Side-chain edits in a minibinder for a YCII-related protein

The target is a YCII-related domain-containing protein from Pirellulales, possibly a single domain of it.

Target sequence: MRYVCLGYMDAPAWKLLPLAERGAFRDECRGYAELLAKAGHVVACEALDCEENAATLRLHHGAAAVEPGCLVGGGRTTLRGMLVIEASDMNHAIQLMARHPVVQRGGSVEVRPAATWETTGRVDGGEKSLRKPAGAVEAGRFRSTNS

Starting minibinder: GRPLRIEFGRDEEGNLVPEIGGHPWFARILAERASPTAYPIAAALLILALEEDEELSEEEREAIRRWMRRIAEAMGLSVEEAEREARELIEEVR

A model of the two together, with the target as the first chain:
Amino acid sequence: MRYVCLGYMDAPAWKLLPLAERGAFRDECRGYAELLAKAGHVVACEALDCEENAATLRLHHGAAAVEPGCLVGGGRTTLRGMLVIEASDMNHAIQLMARHPVVQRGGSVEVRPAATWETTGRVDGGEKSLRKPAGAVEAGRFRSTNS
Amino acid sequence: GRPLRIEFGRDEEGNLVPEIGGHPWFARILAERASPTAYPIAAALLILALEEDEELSEEEREAIRRWMRRIAEAMGLSVEEAEREARELIEEVR
């Protein structure tokens, strides 16, 4: 069963880290992903670039509005990366994430079961709902070091 | 699972340096005084490479053992103690 794992750090603390220490953190996360991949758990893994390089898109009165920066750019947390894992159940997925460098450094990992993409066929009152999954997202470069 | 792959480069003195994805990851976590969580991960990767990669040369195996000693020293542990912690981590991620 697939689980999406989202890694968050405290945004003020992250911004205060020297560049070398941010690099070391990314290396730690890479090492942990390799360990999980060796055990056959990794489906996808991405580290995210700076939040300054993000854009947030929403509809505003039926038109696309694009704002520079991440959705939580003024918030207390910063999303640093994503890992999609194969695990037997939620407890197993949580166990696999317990030693992740994000968690060990005082950040947080949100673990959520992957959903099946389905078309419901129900429509809300008023305007029709748009179908998803329009343009299923590839979250940046998918890195694979698998043999 | 897939086979673990640790690569090797050489430093300016010609000594083998273990790498992940062409980068001297093990050297960087030691030089930068990385988080204590990095060291068990590094030890686990080295142990798995030493035990599972039968194509390693003797020089590469000795480099892995040398780097395991450096990681254990960074952890403040004997090599045997560091290996025990690394094996606990290996079991936790099964």

Every structure and binding outcome described here is a computational prediction, not a measurement.

G1→F gives a better predicted binder than the starting design. Glycine, in the binder's N-terminal loop, only grazes target residues A37 to G40, whereas phenylalanine packs against the target's A37, V42 and V43. The ring probably helps by covering this small nonpolar patch. The variant becomes the parent, the design on which further edits are made.

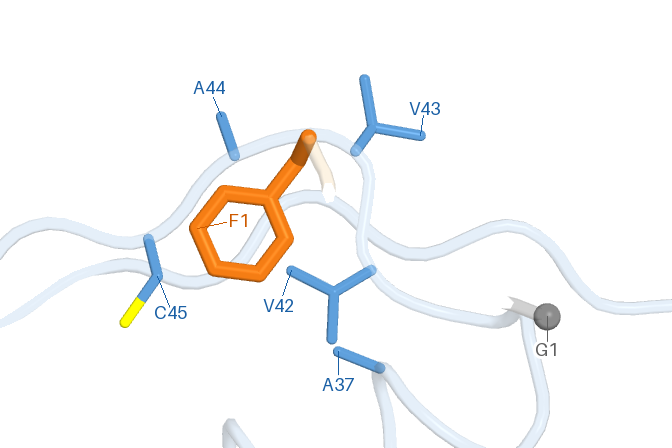
G1→F beside target A37, V42 and V43, with the old side chain gray, the new one orange and target residues blue. Throughout, dashed lines are the polar contacts of just the one model drawn; the discussion ignores those that don't recur across predictions.

S35→R is far inferior by the score. The parent's serine, in a binder loop, hydrogen-bonds to target E28 and R105; with arginine, no reliable complex is predicted. A long cation may fit poorly in a space suited to a hydroxyl, especially beside the target's own arginine. S35 stays.

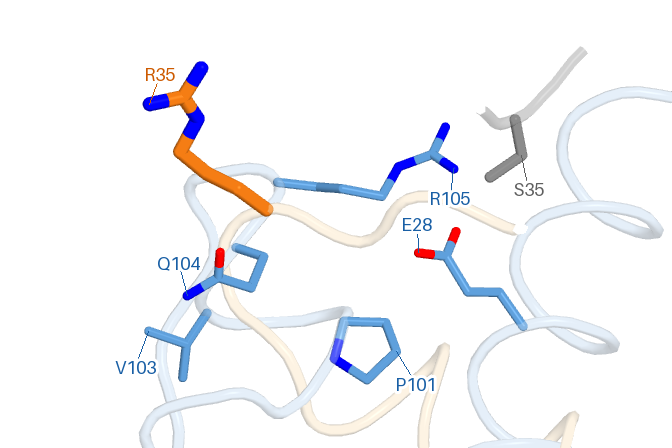
S35→R near target E28, Q104 and R105.

F1→Y outperforms the parent in silico. Tyrosine keeps the packing on target A37, V42 and V43, and adds both packing and a hydrogen bond with target E34. It appears to suit a nonpolar patch bordered by a carboxylate, and it is carried forward.

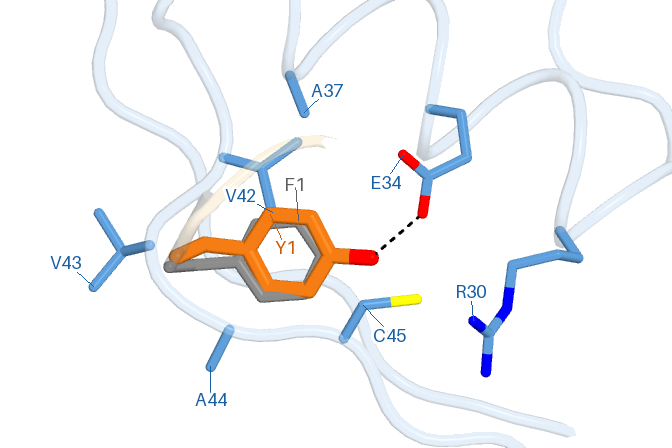
F1→Y with target E34, A37, V42 and V43.

V93→I + R94→N, at the binder's C-terminus, is a poorer predicted binder. Isoleucine retains valine's contacts with target Y32, L35, L36 and H41 and also reaches L96. Asparagine, however, lacks the backbone hydrogen bond that R94 makes with target H92. That loss may outweigh the extra packing, though the two effects cannot be separated here. The parent is unchanged.

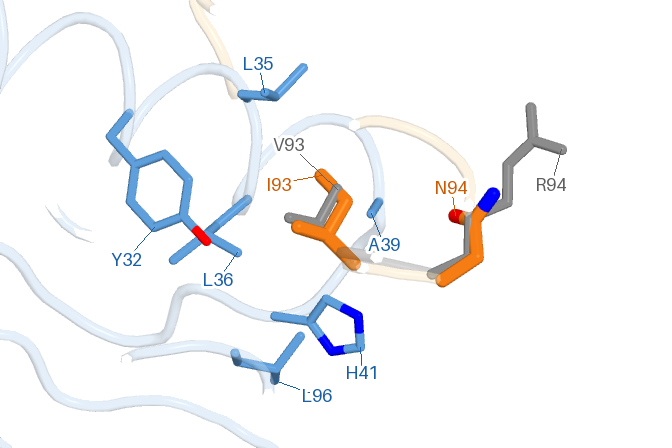
V93→I + R94→N among target Y32, L35, L36, H41 and L96.

I20→L underperforms by a wide margin in silico, yielding no dependable binding pose. The isoleucine lies in the binder's second strand and only brushes target E34, so the contacts do not explain the size of the drop. The edit is set aside.

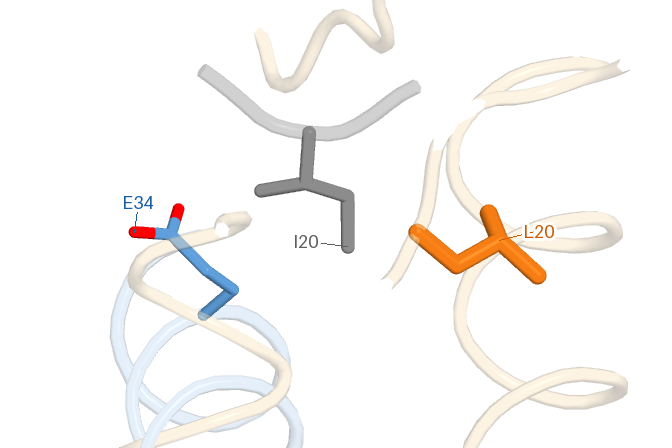
I20→L next to target E34.

Y1→L is a much poorer predicted binder. Leucine finds no stable contact, giving up the hydrogen bond to target E34 and the packing on A37, V42 and V43. Nearby, binder P3 loses target A37, and binder L4 loses a backbone hydrogen bond to target E34. Hydrophobicity alone seems insufficient to seat this loop, and tyrosine remains.

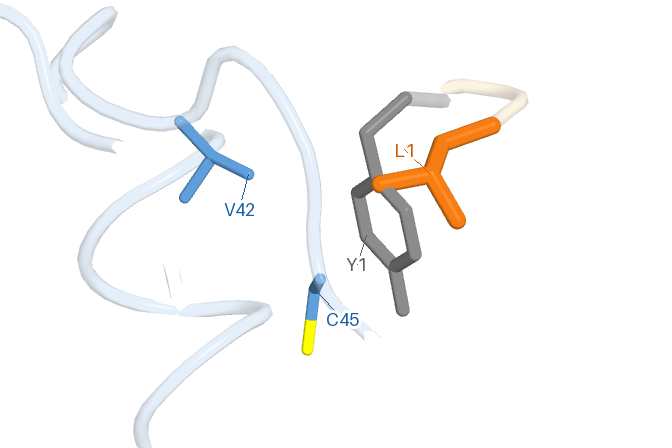
Y1→L near target V42 and C45.

I20→L + A27→S is superior by the score and becomes the parent. L20 now packs on target E34, and binder L4 gains a backbone hydrogen bond to target K38. Position 27, in the binder's first helix, has no persistent target contact as either alanine or serine. Since I20→L alone fares badly on the same parent, serine makes the difference in this pairing, presumably indirectly; the contacts do not show how.

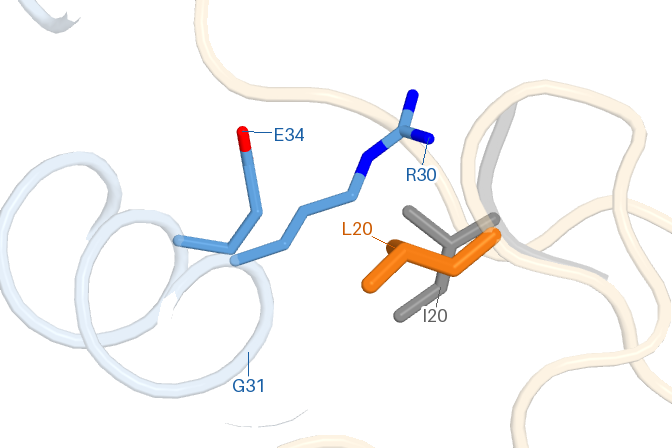
I20→L with target R30, G31 and E34.

With Y1→G, the design is far inferior by the score and has no reliable pose. Removing the ring removes its packing on target A37, V42 and V43. The starting design forms an interface with glycine here, so the edited binder may have come to depend more on this anchor. Y1 is kept.

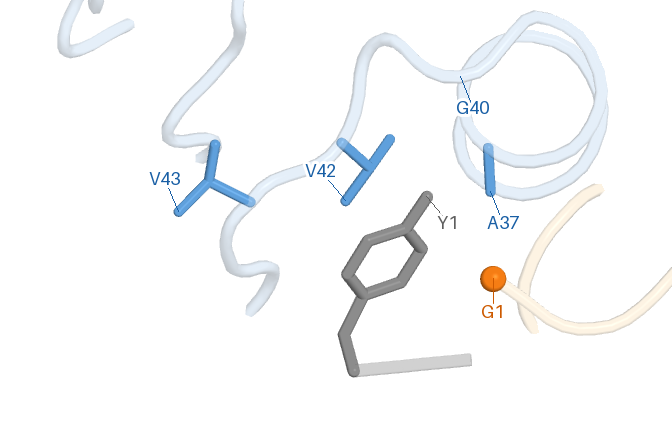
Y1→G near target A37, G40, V42 and V43.

R94→N on its own underperforms severely in silico. The parent's terminal residue makes a backbone hydrogen bond with target H92, while the variant cannot be placed on the target with confidence. A backbone bond need not require arginine, so this contact hardly accounts for the result. The parent stands.

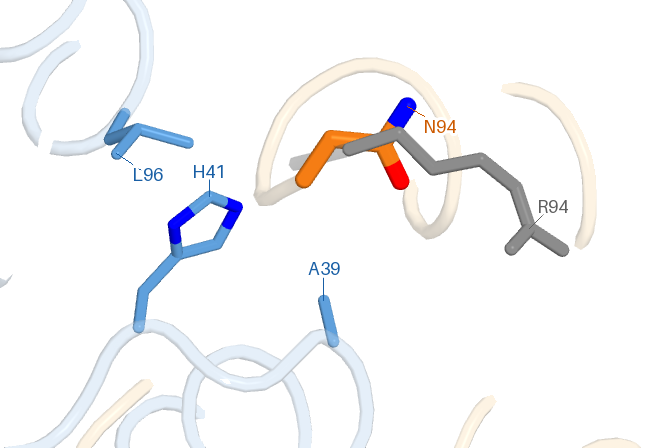
R94→N near target A39, H41 and L96.

L20→R gives a poorer predicted binder. Arginine forms a salt bridge with target E34 and a hydrogen bond to the backbone of target R30, but it also brings its positive charge close to that of R30. Binder Y1 meanwhile loses target V43. Repulsion and the altered N-terminal packing may cancel the benefit of the new bonds, and leucine is retained.

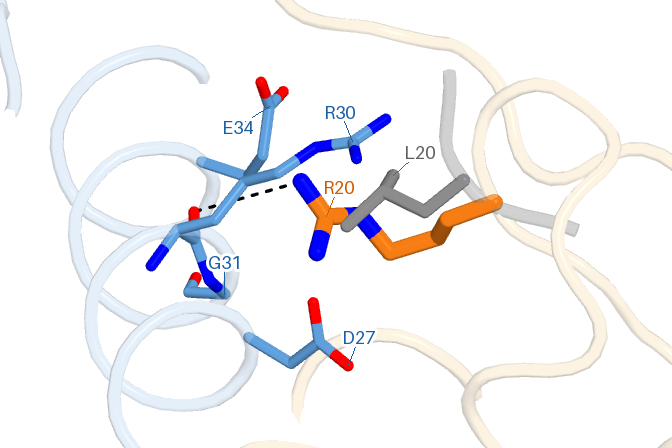
L20→R with target D27, R30, G31 and E34.

T37→V, in the binder's second helix, is markedly inferior by the score. Threonine hydrogen-bonds to target E28 and packs on Q104; valine, similar in shape but lacking the hydroxyl, packs on target E28 and P101. Binder Y1 also comes away from target A37, V42 and V43. In this parent, losing the hydrogen bond may shift the whole binder, and the edit is not adopted.

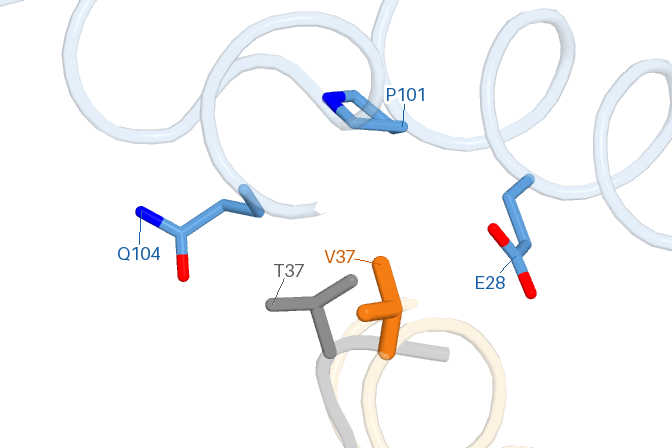
T37→V with target E28, P101 and Q104.

A34→P + T37→V + V93→I + R94→N outperforms the parent in silico, and all four edits are carried forward. V37 packs on target E28, P101 and Q104, I93 keeps the contacts of valine, and N94 preserves the backbone hydrogen bond to target H92. Binder P34 has no lasting target contact, where alanine had grazed target R105. Its neighbor, binder R33, now packs on target A20 and G23 and forms a salt bridge with D27. Proline restricts the backbone and may orient this loop, but no single edit can be credited. Three of the four appeared in poorer variants, so their effects seem to depend on context.

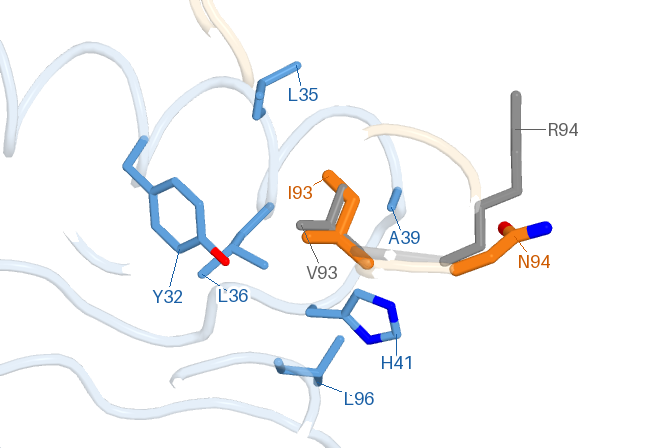
V93→I + R94→N beside target Y32, L35, L36 and H41.

L4→F + R28→V is a far poorer predicted binder. Phenylalanine packs on target K38 but lacks the backbone hydrogen bonds that L4 makes with target E34 and K38, and binder P3 loses K38 as well. In the binder's first helix, valine cannot replace the salt bridge from R28 to target D27. Either loss could be responsible, and neither edit is kept.

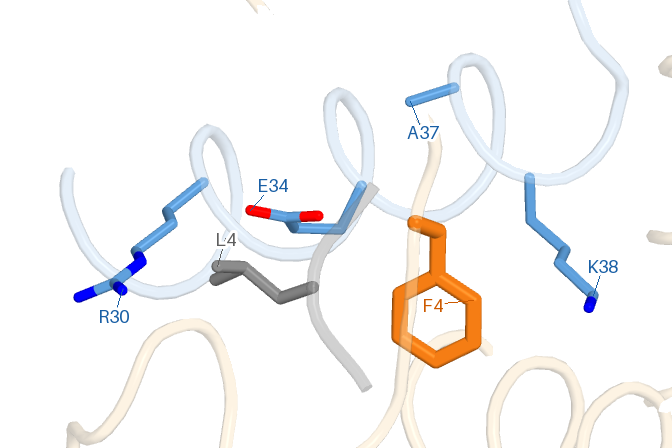
L4→F with target R30, E34, A37 and K38.

L4→A + V37→T also falls far below the parent by the score, with no trustworthy pose. Alanine shortens a residue that packs on target E34, and threonine puts a hydroxyl where valine packs on target E28, P101 and Q104. Threonine served in earlier parents, which casts some suspicion on L4→A, but the pair does not settle the matter. The parent is retained.

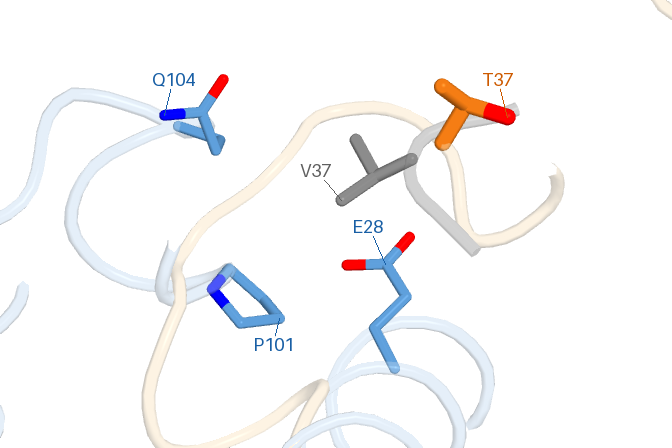
V37→T near target E28, P101 and Q104.

E92→D, in the binder's fourth helix, performs about as well as the parent in silico. Aspartate keeps both the salt bridge to target R99 and the backbone hydrogen bond to target Q95, suggesting that either length of acidic side chain fits. With no clear gain, glutamate stays.

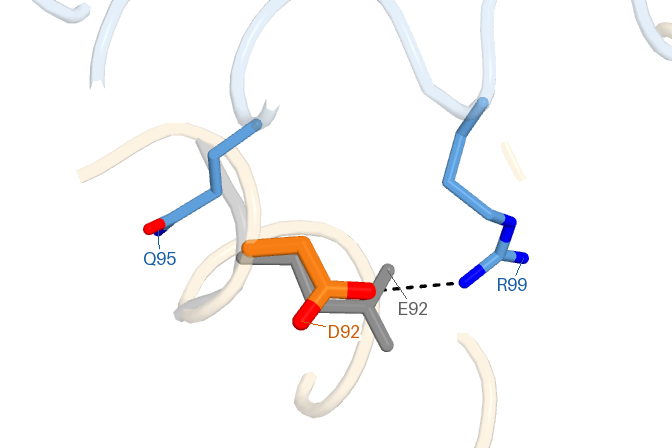
E92→D with target Q95 and R99.

Y1→Q + L48→K underperforms heavily in silico and is not adopted. Glutamine holds none of tyrosine's contacts with target E34, A37 and V42. Lysine, in the binder's second helix, still packs on target K38, though it pairs like charges. Binder A38 also loses target E28, and binder I93 loses target Y32. The drop agrees with the other replacements of Y1, but lysine may share in it.

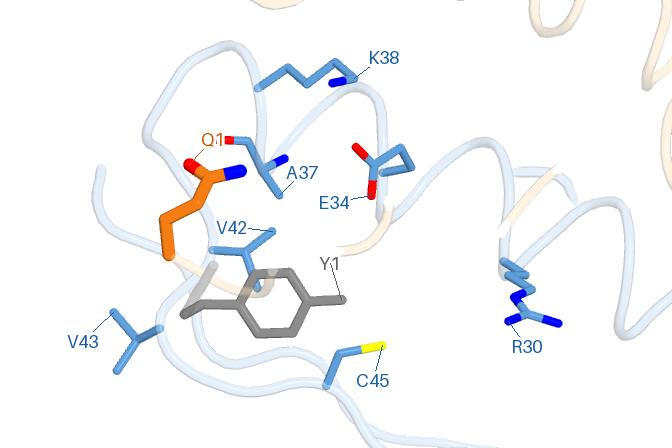
Y1→Q near target E34, A37, V42 and V43.

The best design overall carries G1→Y + I20→L + A27→S + A34→P + T37→V + V93→I + R94→N. It is far superior to the start by the score, and its interface is predicted with confidence.

Final minibinder: YRPLRIEFGRDEEGNLVPELGGHPWFSRILAERPSPVAYPIAAALLILALEEDEELSEEEREAIRRWMRRIAEAMGLSVEEAEREARELIEEIN

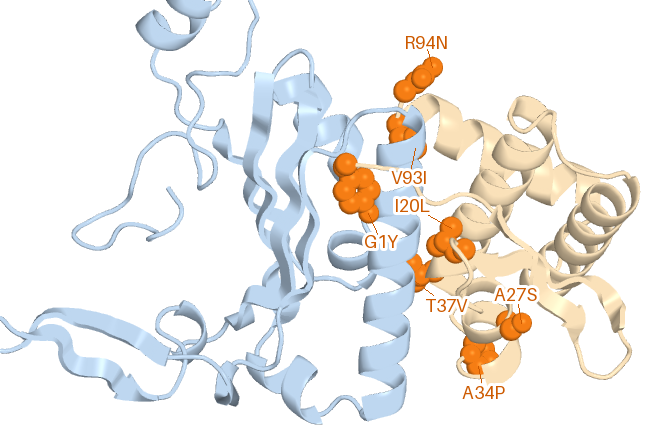
The final complex, with the target pale blue, the binder pale orange and the side chains that differ from the start as orange spheres.

The predictions favor an aromatic residue at binder position 1, preferably tyrosine, to cover target A37 and V42 and hydrogen-bond to E34. They also favor keeping binder L4, whose backbone binds target E34 and K38, and a small polar residue at position 35, facing target E28. Binder I41, A44, L45, L89 and I93 provide nonpolar packing around target Y32 and L35, although only position 93 is varied. Complementary charges flank this core: binder R28 and R33 meet target D27, and either acid at binder position 92 meets target R99.

The modelled results argue against glycine or leucine in place of binder Y1, and against arginine at binder positions 20 and 35, where the target has arginines close by. Some edits are favored only in company: binder L20 with S27, and binder P34, V37, I93 and N94 as a set. Their predicted benefit should not be expected to carry over one residue at a time.